# Mutating a minibinder against TsaE

The binder covers a mixed surface on its target, the tRNA threonylcarbamoyladenosine biosynthesis protein TsaE from Alphaproteobacteria. The site spans strands bearing aromatic and polar side chains, neighbouring loops, and helical segments rich in glutamate.

Target sequence: MSGPAGRCSIFLADEAATIAFGARLADLLEAGDCLLLNGDLGMGKSTLARALIRARAGAPDLDVPSPTFTLVQAYETVPPIFHFDLYRLGDPSELVELGLDEALSEGISLIEWPERGGDELPGDAIAITFAEEGAGRRLVLSAPDAVVTRLSPAFSDLAT

Starting binder, 74 residues: MSPKESRRALLRLVFLIQRMRNRDLLGVPGSEVGEVRADFEELVAFLRERFPNSERIDALREEMEALFREAERR

Structure prediction before any mutation:
Amino acid sequence: MSGPAGRCSIFLADEAATIAFGARLADLLEAGDCLLLNGDLGMGKSTLARALIRARAGAPDLDVPSPTFTLVQAYETVPPIFHFDLYRLGDPSELVELGLDEALSEGISLIEWPERGGDELPGDAIAITFAEEGAGRRLVLSAPDAVVTRLSPAFSDLAT
Amino acid sequence: MSPKESRRALLRLVFLIQRMRNRDLLGVPGSEVGEVRADFEELVAFLRERFPNSERIDALREEMEALFREAERR
């Protein structure tokens, strides 16, 4: 298991920029990819996840609610997308019981509040951390070098 | 019955919920709702044998029952 080897800093001026970024990522993610969305409430994590799912589904009006009580929702995209929200996760072992390993093997996983998952989360995941920067958001993306290279079309014109 | 089979059943159950939530957009015909309900009830029964007191499964069933009621009113 390797730690992150590549890192990129991205500025998103507003919500529309977050939605556009999510749509760009949707085209580049592959089965087995795990996207960890770190940040406080209201930073745009769910907006990014929703935009990504909608873009992959080709369905801009798709209903993508937060999976807070059930912890996981799944979308019949190609590959399938599994959207986890771990805010209410009691114990990291519950994540295995929710089918994380199956989700990772079959499709793309989007995980909000990943700190609740502890060591059950893959060490080579794509980590995005959201922070405020003026009226916009600063995103720091970390992943293995090969993954950063694969995803670079989504952010190469935004990297700073 | 293996833990892997239970986890796959859970994921299938959440897939069906999303299919029902987005049924109009996805073009799911009214005639298919009965088949979805039958599949859903079979998965819940399977999972309840392994996890009879799961709050998670109860919550998923409650969500889907609301979706079925909404669909059947139309």

All structures and binding effects here are computed predictions, with no experimental measurement behind them. Each trial mutates the parent sequence, meaning the best design so far, and mutations are carried forward only when they improve on it.

## Trial 1: p.Gln18Phe

Q: How would you describe the predicted impact of p.Gln18Phe on binding?

A: Strongly negative. Gln18, in the binder's first helix, lies against target Gln73, Ala74 and Tyr75 and hydrogen-bonds to Tyr75. The variant cannot be placed reliably, perhaps because phenylalanine adds bulk and cannot make that bond.

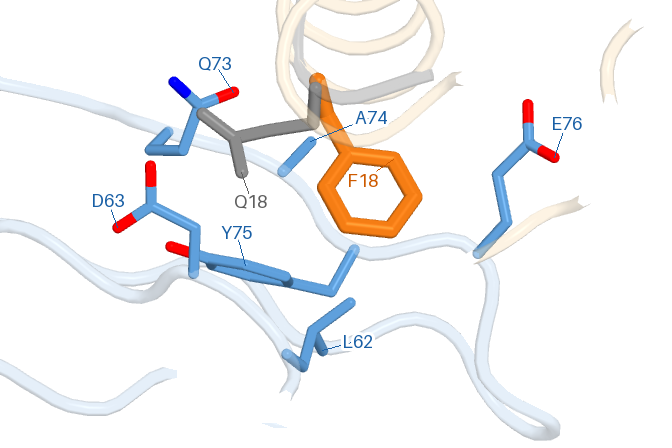
The p.Gln18Phe site, with the old side chain gray, the new one orange, and target residues including Gln73, Ala74 and Tyr75 blue. These views use one predicted model apiece and draw its polar contacts as dashes; some don't hold up in repeat predictions, and the text doesn't count them.

## Trial 2: p.Leu10Arg and p.Leu11Phe

Q: After p.Leu10Arg and p.Leu11Phe, is the binder expected to attach better?

A: No, less well. In the first helix, Arg10 still touches target Leu98 and adds a hydrogen bond to the Glu97 backbone. Binder Phe11 keeps target Phe82 and reaches Gly99, Glu102 and Ala103. However, binder Arg8 and Gln18 lose packing, so the larger side chains may unsettle the helix.

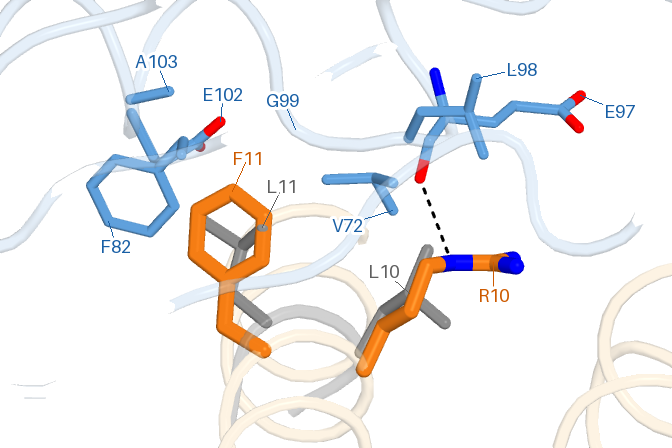
Mutations p.Leu10Arg and p.Leu11Phe near target Phe82, Glu97 and Leu98.

## Trial 3: p.Leu11Lys

Q: If built, would the p.Leu11Lys variant beat the parent sequence at binding?

A: Probably not; it is predicted to fall far short. Binder Leu11 rests on target Phe82, and lysine leaves no dependable binding pose. Burying a charge against this nonpolar patch is probably costly.

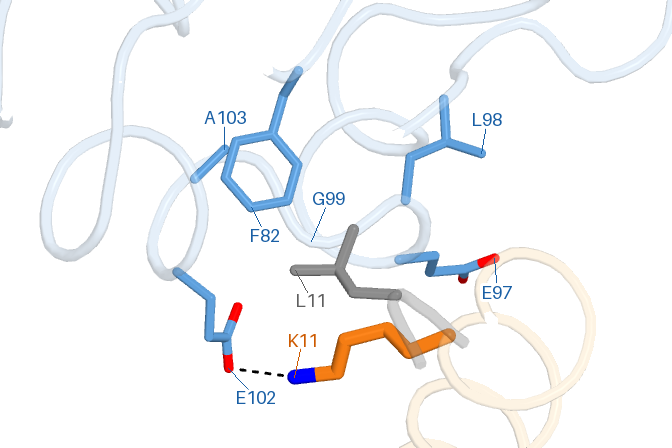
Mutation p.Leu11Lys near target Phe82, Leu98 and Glu102.

## Trial 4: p.Leu11Pro

Q: Does p.Leu11Pro make the binder less effective in the model?

A: Yes, far less. The leucine that meets target Phe82 is gone, and no convincing complex emerges. Proline lacks the backbone hydrogen that a helix uses for bonding, so it may also distort the first helix.

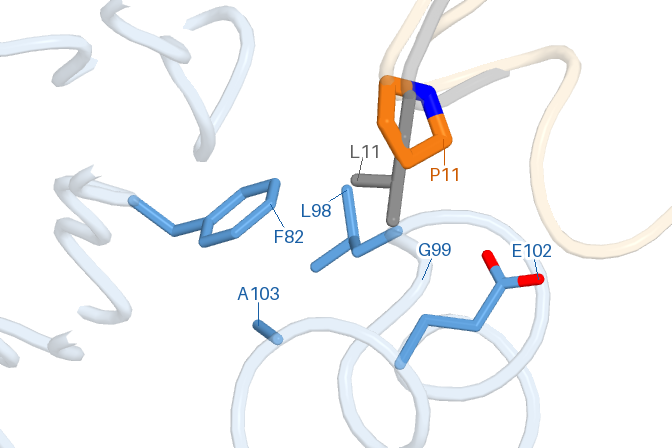
Mutation p.Leu11Pro near target Phe82, Gly99 and Ala103.

## Trial 5: p.Gln18Arg and p.Leu60Asp

Q: Are p.Gln18Arg and p.Leu60Asp predicted to strengthen or weaken binding?

A: To weaken it greatly. Binder Gln18 hydrogen-bonds to target Tyr75, while Leu60, in the binder's third helix, leans on target Thr70. With both replaced by charged residues, the binder's placement is uncertain. Arginine's length, the loss of leucine's nonpolar surface, or both could be responsible.

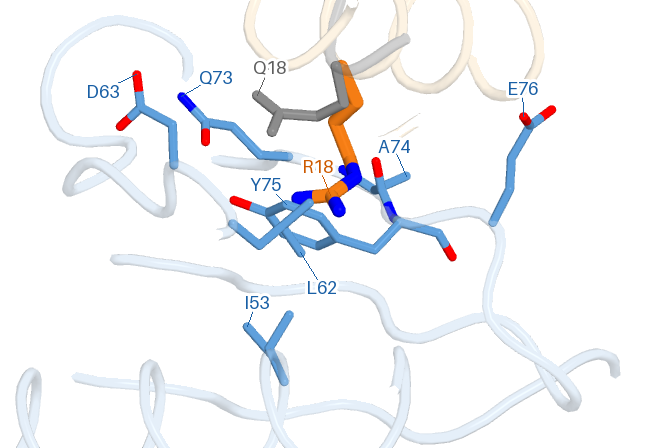
Mutation p.Gln18Arg, overlaid on the earlier pose, near target Asp63, Gln73 and Tyr75.

## Trial 6: p.Val14Ile and p.Arg56Met

Q: What impact are p.Val14Ile and p.Arg56Met expected to have on binding?

A: A large negative one. In the first helix, Ile14 extends valine's contact with target Gln73 to Val72 and Ala74. In the third, Met56 keeps target Leu98 but gives up arginine's packing against Thr70 and Leu71 and its salt bridge to Glu94. These losses may outweigh the gain, though neither mutation is tested alone.

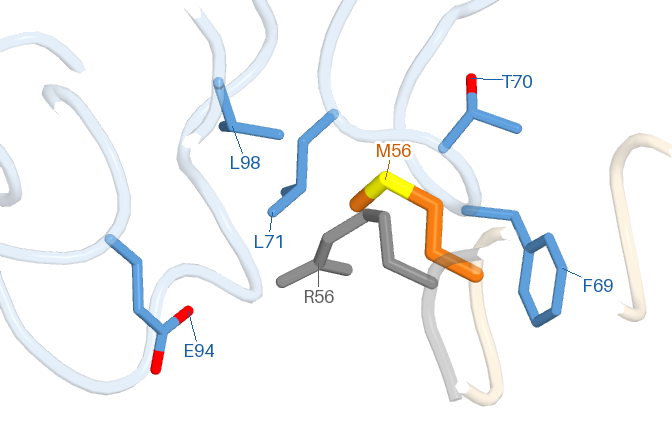
Mutation p.Arg56Met near target Thr70, Leu71, Glu94 and Leu98.

## Trial 7: p.Arg19Tyr

Q: Does the modelled binder attach better after p.Arg19Tyr?

A: No, much less well. Arg19 in the first helix forms a salt bridge with target Glu76, whereas neutral tyrosine finds no lasting partner. Binder Phe15 also loses target Ala74, Tyr75 and Pro80, suggesting that the charge pair helps seat this stretch of helix.

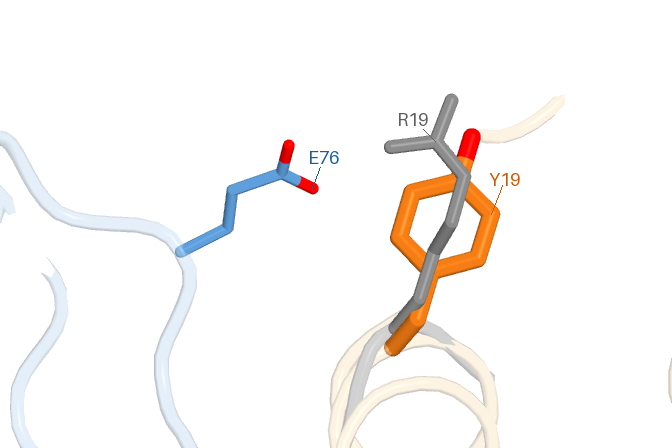
Mutation p.Arg19Tyr with target Glu76.

## Trial 8: p.Leu11His and p.Arg12Asn

Q: Would a variant with p.Leu11His and p.Arg12Asn outbind the parent sequence?

A: Probably not; its predicted binding is far poorer, and it has no trustworthy pose. Binder Arg12 has no stable target contact in the parent sequence, while Leu11 meets target Phe82. The more polar histidine is therefore the likelier cause, although asparagine could also weaken the helix.

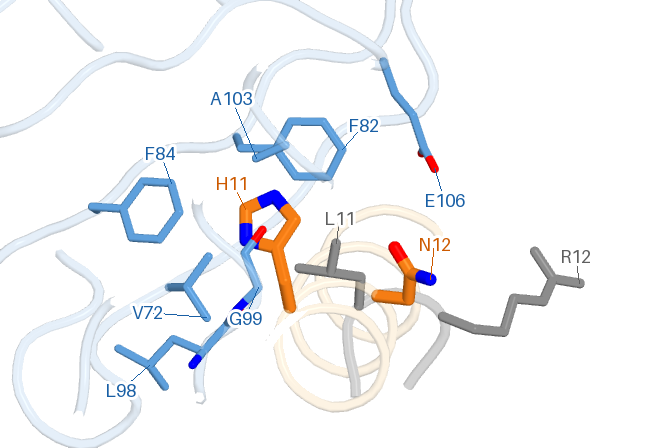
Mutations p.Leu11His and p.Arg12Asn, overlaid on the earlier pose, near target Phe82, Ala103 and Glu106.

## Trial 9: p.Lys4Tyr and p.Glu63His

Q: Do p.Lys4Tyr and p.Glu63His render the binder less effective?

A: Yes, the prediction is less effective binding. Early in the first helix, Tyr4 settles against target Glu102, which lysine only grazes, but binder Arg8 stops packing there. In the third helix, His63 loses glutamate's faint contact with target Thr70 and Gln73. Binder Arg21 gains a hydrogen bond to target Gln73, so the contacts give no clear explanation.

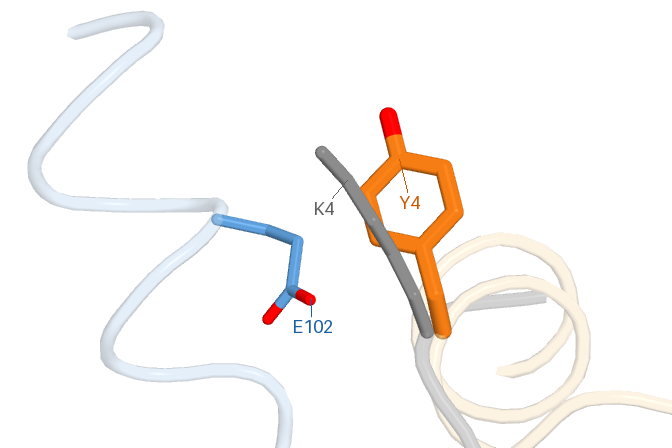
Mutation p.Lys4Tyr with target Glu102.

## Trial 10: p.Phe15Met

Q: Is p.Phe15Met predicted to strengthen or weaken binding?

A: To strengthen it. Midway along the first helix, Phe15 touches target Ala74, Tyr75, Glu76, Pro80 and Phe82; methionine retains Ala74, Glu76 and Phe82. Binder Lys4 and Leu11 gain packing against target Glu102 and Ala103, respectively. A flexible chain may let the helix settle better than a rigid ring does. The mutation joins the parent sequence.

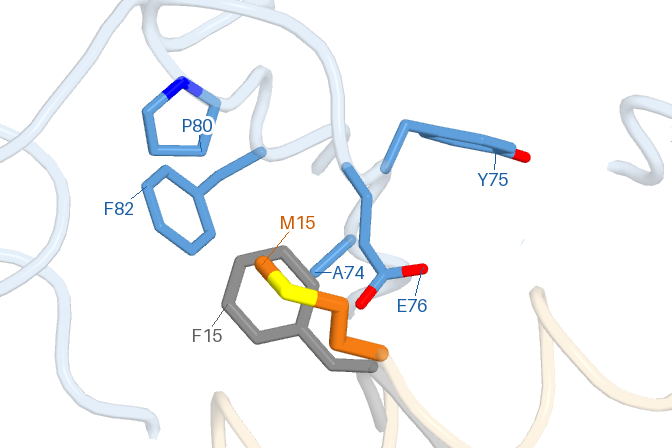
Mutation p.Phe15Met near target Ala74, Glu76 and Phe82.

## Trial 11: p.Arg8His and p.Leu25Tyr

Q: How would you describe the computed effect of p.Arg8His and p.Leu25Tyr on binding?

A: Negative. In the first helix, His8 replaces arginine's salt bridge to target Glu106 with a hydrogen bond. Binder Tyr25 keeps target Asp61 and Leu62 and adds Ala59, while binder Lys4 loses its packing on target Glu102. Removing positive charge beside the glutamates may cost more than the added loop contact returns.

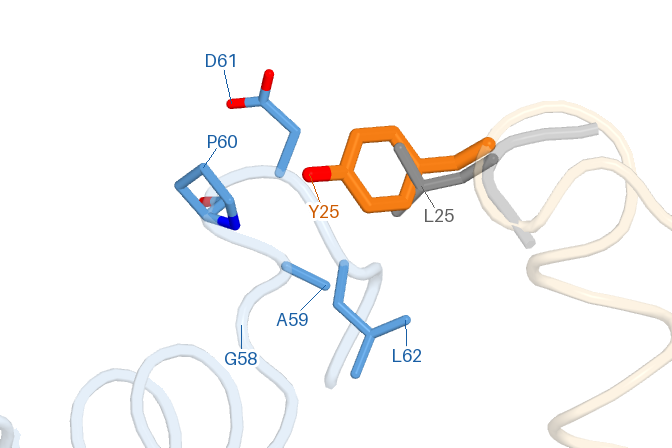
Mutation p.Leu25Tyr near target Ala59, Asp61 and Leu62.

## Trial 12: p.Gln18Ser and p.Leu25Val

Q: After p.Gln18Ser and p.Leu25Val, does the binder attach better than before?

A: Yes, it is predicted to. Binder Ser18 trades glutamine's hydrogen bonds to target Tyr75 and the Asp63 backbone for bonds to Gln73 and the Ala74 backbone, still touching Tyr75. Binder Val25 keeps leucine's contacts with target Asp61 and Leu62. A short polar residue may fit the strand more closely, but neither mutation can take sole credit. Both enter the parent sequence.

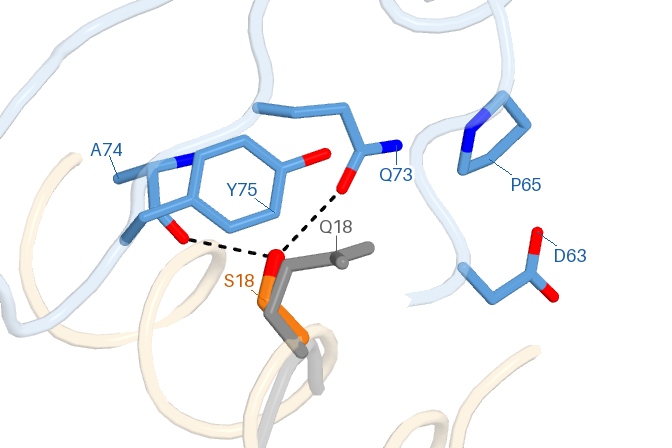
Mutation p.Gln18Ser near target Gln73, Ala74 and Tyr75.

## Trial 13: p.Arg21Met

Q: Assuming the p.Arg21Met variant were built, would it beat the parent sequence?

A: Probably not; predicted binding is about even, so arginine stays. In the first helix, Met21 preserves packing against target Asp63 and Pro65 but drops the hydrogen bond to Gln73. That packing seems to matter more than the bond or the charge.

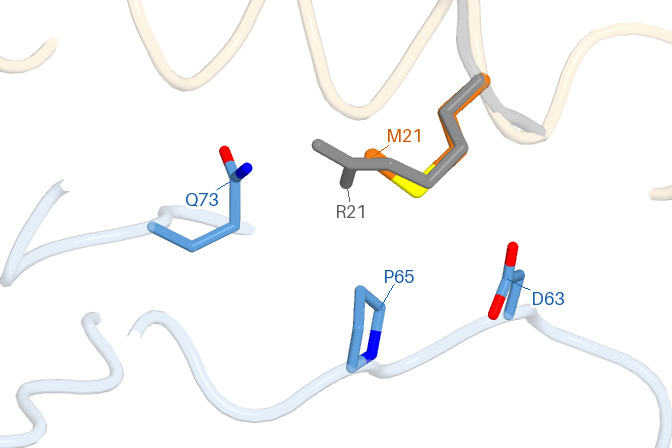
Mutation p.Arg21Met with target Asp63, Pro65 and Gln73.

## Trial 14: p.Lys4Gln and p.Leu11Gly

Q: Do p.Lys4Gln and p.Leu11Gly make modelled binding less effective?

A: Yes, by a wide margin. Binder Gln4 loses lysine's contact with target Glu102, and binder Gly11 merely skims the surface where leucine engages target Phe82, Gly99, Glu102 and Ala103. The binder shifts, and its Arg7 loses a salt bridge to target Glu102. This fits an anchoring role for Leu11.

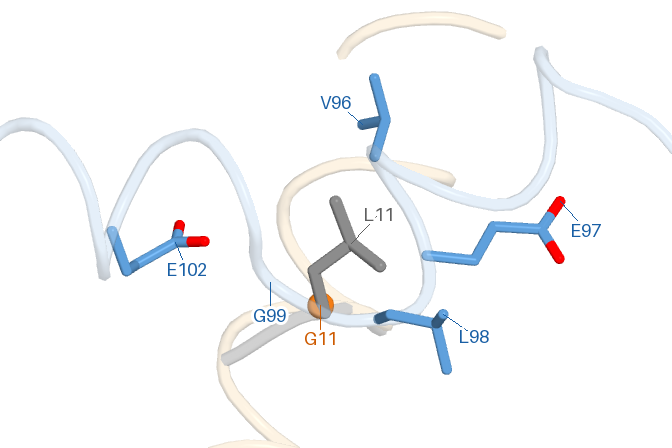
Mutation p.Leu11Gly, with the old binder overlaid on the new pose, near target Val96, Leu98 and Gly99.

## Trial 15: p.Asn22Lys

Q: Is p.Asn22Lys expected to strengthen or weaken binding?

A: To weaken it sharply. Asn22 in the first helix nestles against target Leu62 and Asp63 and hydrogen-bonds to the Asp63 backbone. Lysine yields no reliable complex, plausibly because its long chain cannot reproduce the short amide's geometry.

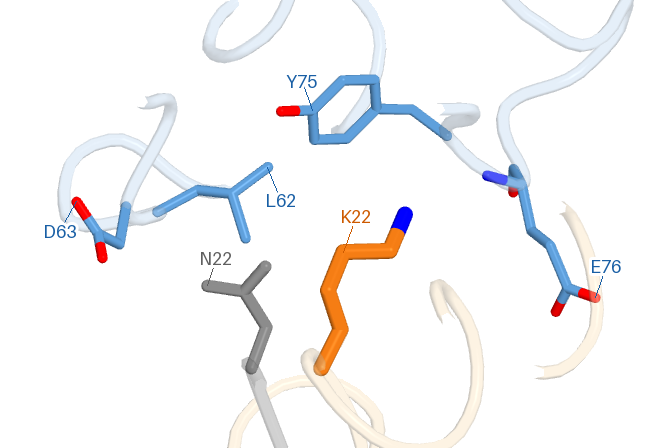
Mutation p.Asn22Lys near target Leu62 and Asp63.

## Trial 16: p.Ser18Phe and p.Arg19Lys

Q: What is the predicted impact of p.Ser18Phe and p.Arg19Lys on binding?

A: Strongly negative. Binder Lys19 preserves the salt bridge to target Glu76. Binder Phe18 touches target Leu62, Gln73 and Tyr75 but loses serine's hydrogen bonds, and binder Arg21 comes off target Asp63 and Pro65. Given trial 1, the bulky ring is the likelier cause.

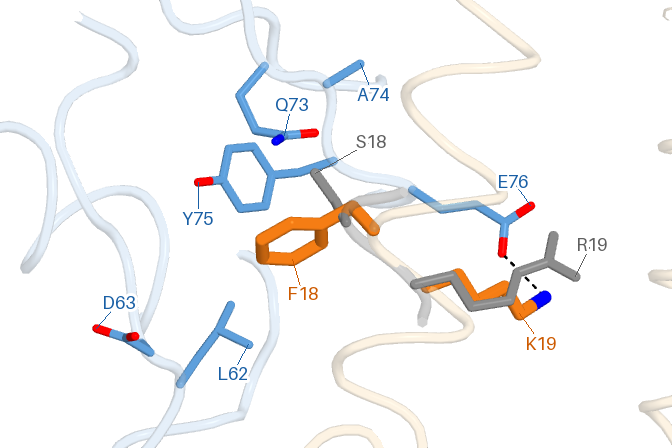
Mutations p.Ser18Phe and p.Arg19Lys near target Gln73, Tyr75 and Glu76.

## Trial 17: p.Met15Glu

Q: Is the binder predicted to attach better after p.Met15Glu?

A: No, about as before, so methionine stays. Binder Glu15 keeps target Ala74 and Glu76, loses Tyr75 and Phe82, and brings a like charge near Glu76. The contacts do not explain this tolerance, although glutamate shares methionine's flexible, ring-free shape.

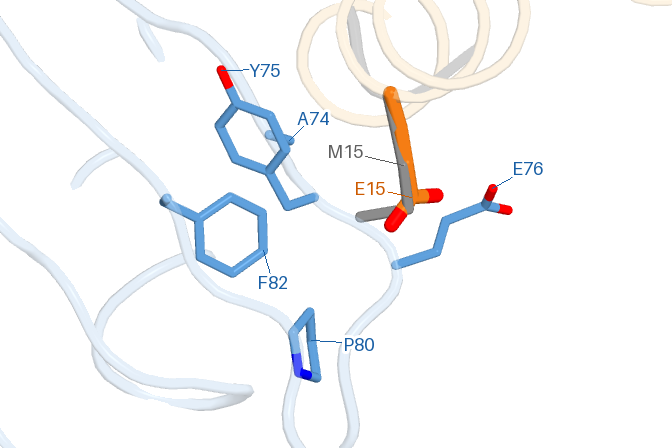
Mutation p.Met15Glu near target Ala74, Glu76 and Phe82.

## Trial 18: p.Arg21Lys and p.Leu26Val

Q: Do p.Arg21Lys and p.Leu26Val render the binder less effective?

A: Yes, according to the prediction. Binder Lys21 loses arginine's packing against target Asp63 and Pro65 and only brushes Gln73. Further along the first helix, Val26 scarcely reaches target Leu62, on which leucine rests. Both shorter side chains appear to loosen contact with this loop, and neither is kept.

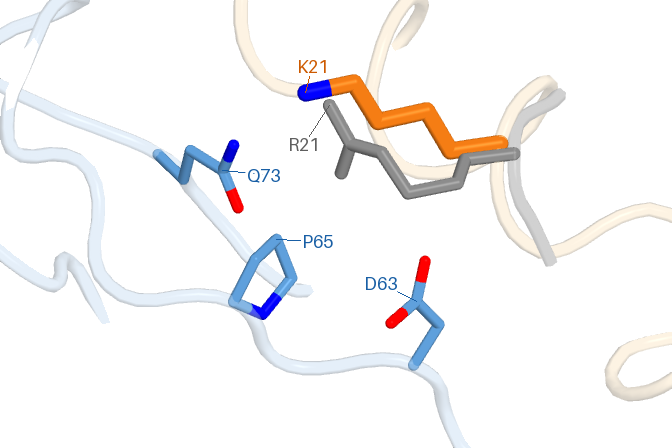
Mutation p.Arg21Lys with target Asp63, Pro65 and Gln73.

## The final design and what the target favors

The best design carries p.Phe15Met, p.Gln18Ser and p.Leu25Val. It has a confidently modelled interface and is predicted to bind far better than the starting binder.

Final sequence: MSPKESRRALLRLVMLISRMRNRDVLGVPGSEVGEVRADFEELVAFLRERFPNSERIDALREEMEALFREAERR

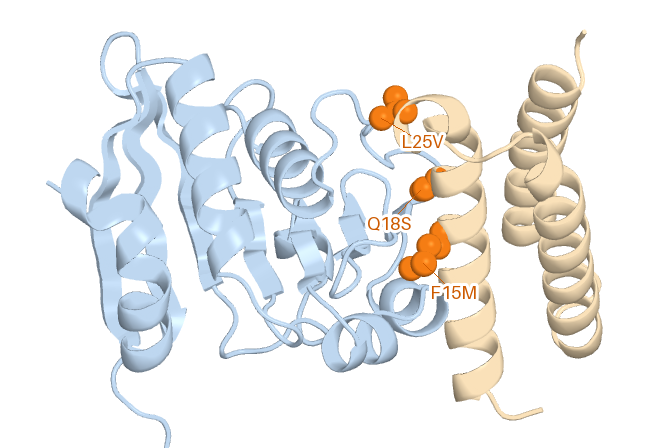
The final complex, with the target pale blue, the binder pale orange, and side chains that differ from the start as orange spheres.

The predictions favor an interface carried mainly by the binder's first helix, with Leu11 against target Phe82. Lysine and proline there each fare much worse, and no paired replacement helps. Positive binder residues at 7, 8 and 19 complement target Glu102, Glu106 and Glu76, respectively, though only position 19 is tested alone.

Along the target's strand, the favored binder has a flexible side chain at 15 and a small hydrogen-bonding one at 18, the latter tested together with Val25. Against the loop, it keeps Asn22 for a backbone hydrogen bond, arginine or methionine at 21 for packing, and aliphatic residues at 25 and 26. Its third helix retains Arg56 and Leu60, on evidence from paired mutations only.

The predictions argue against aromatic rings at binder positions 15, 18 and 19, against lysine at 22, and against adding bulk simply to touch more of the target, since new contacts often come with losses elsewhere.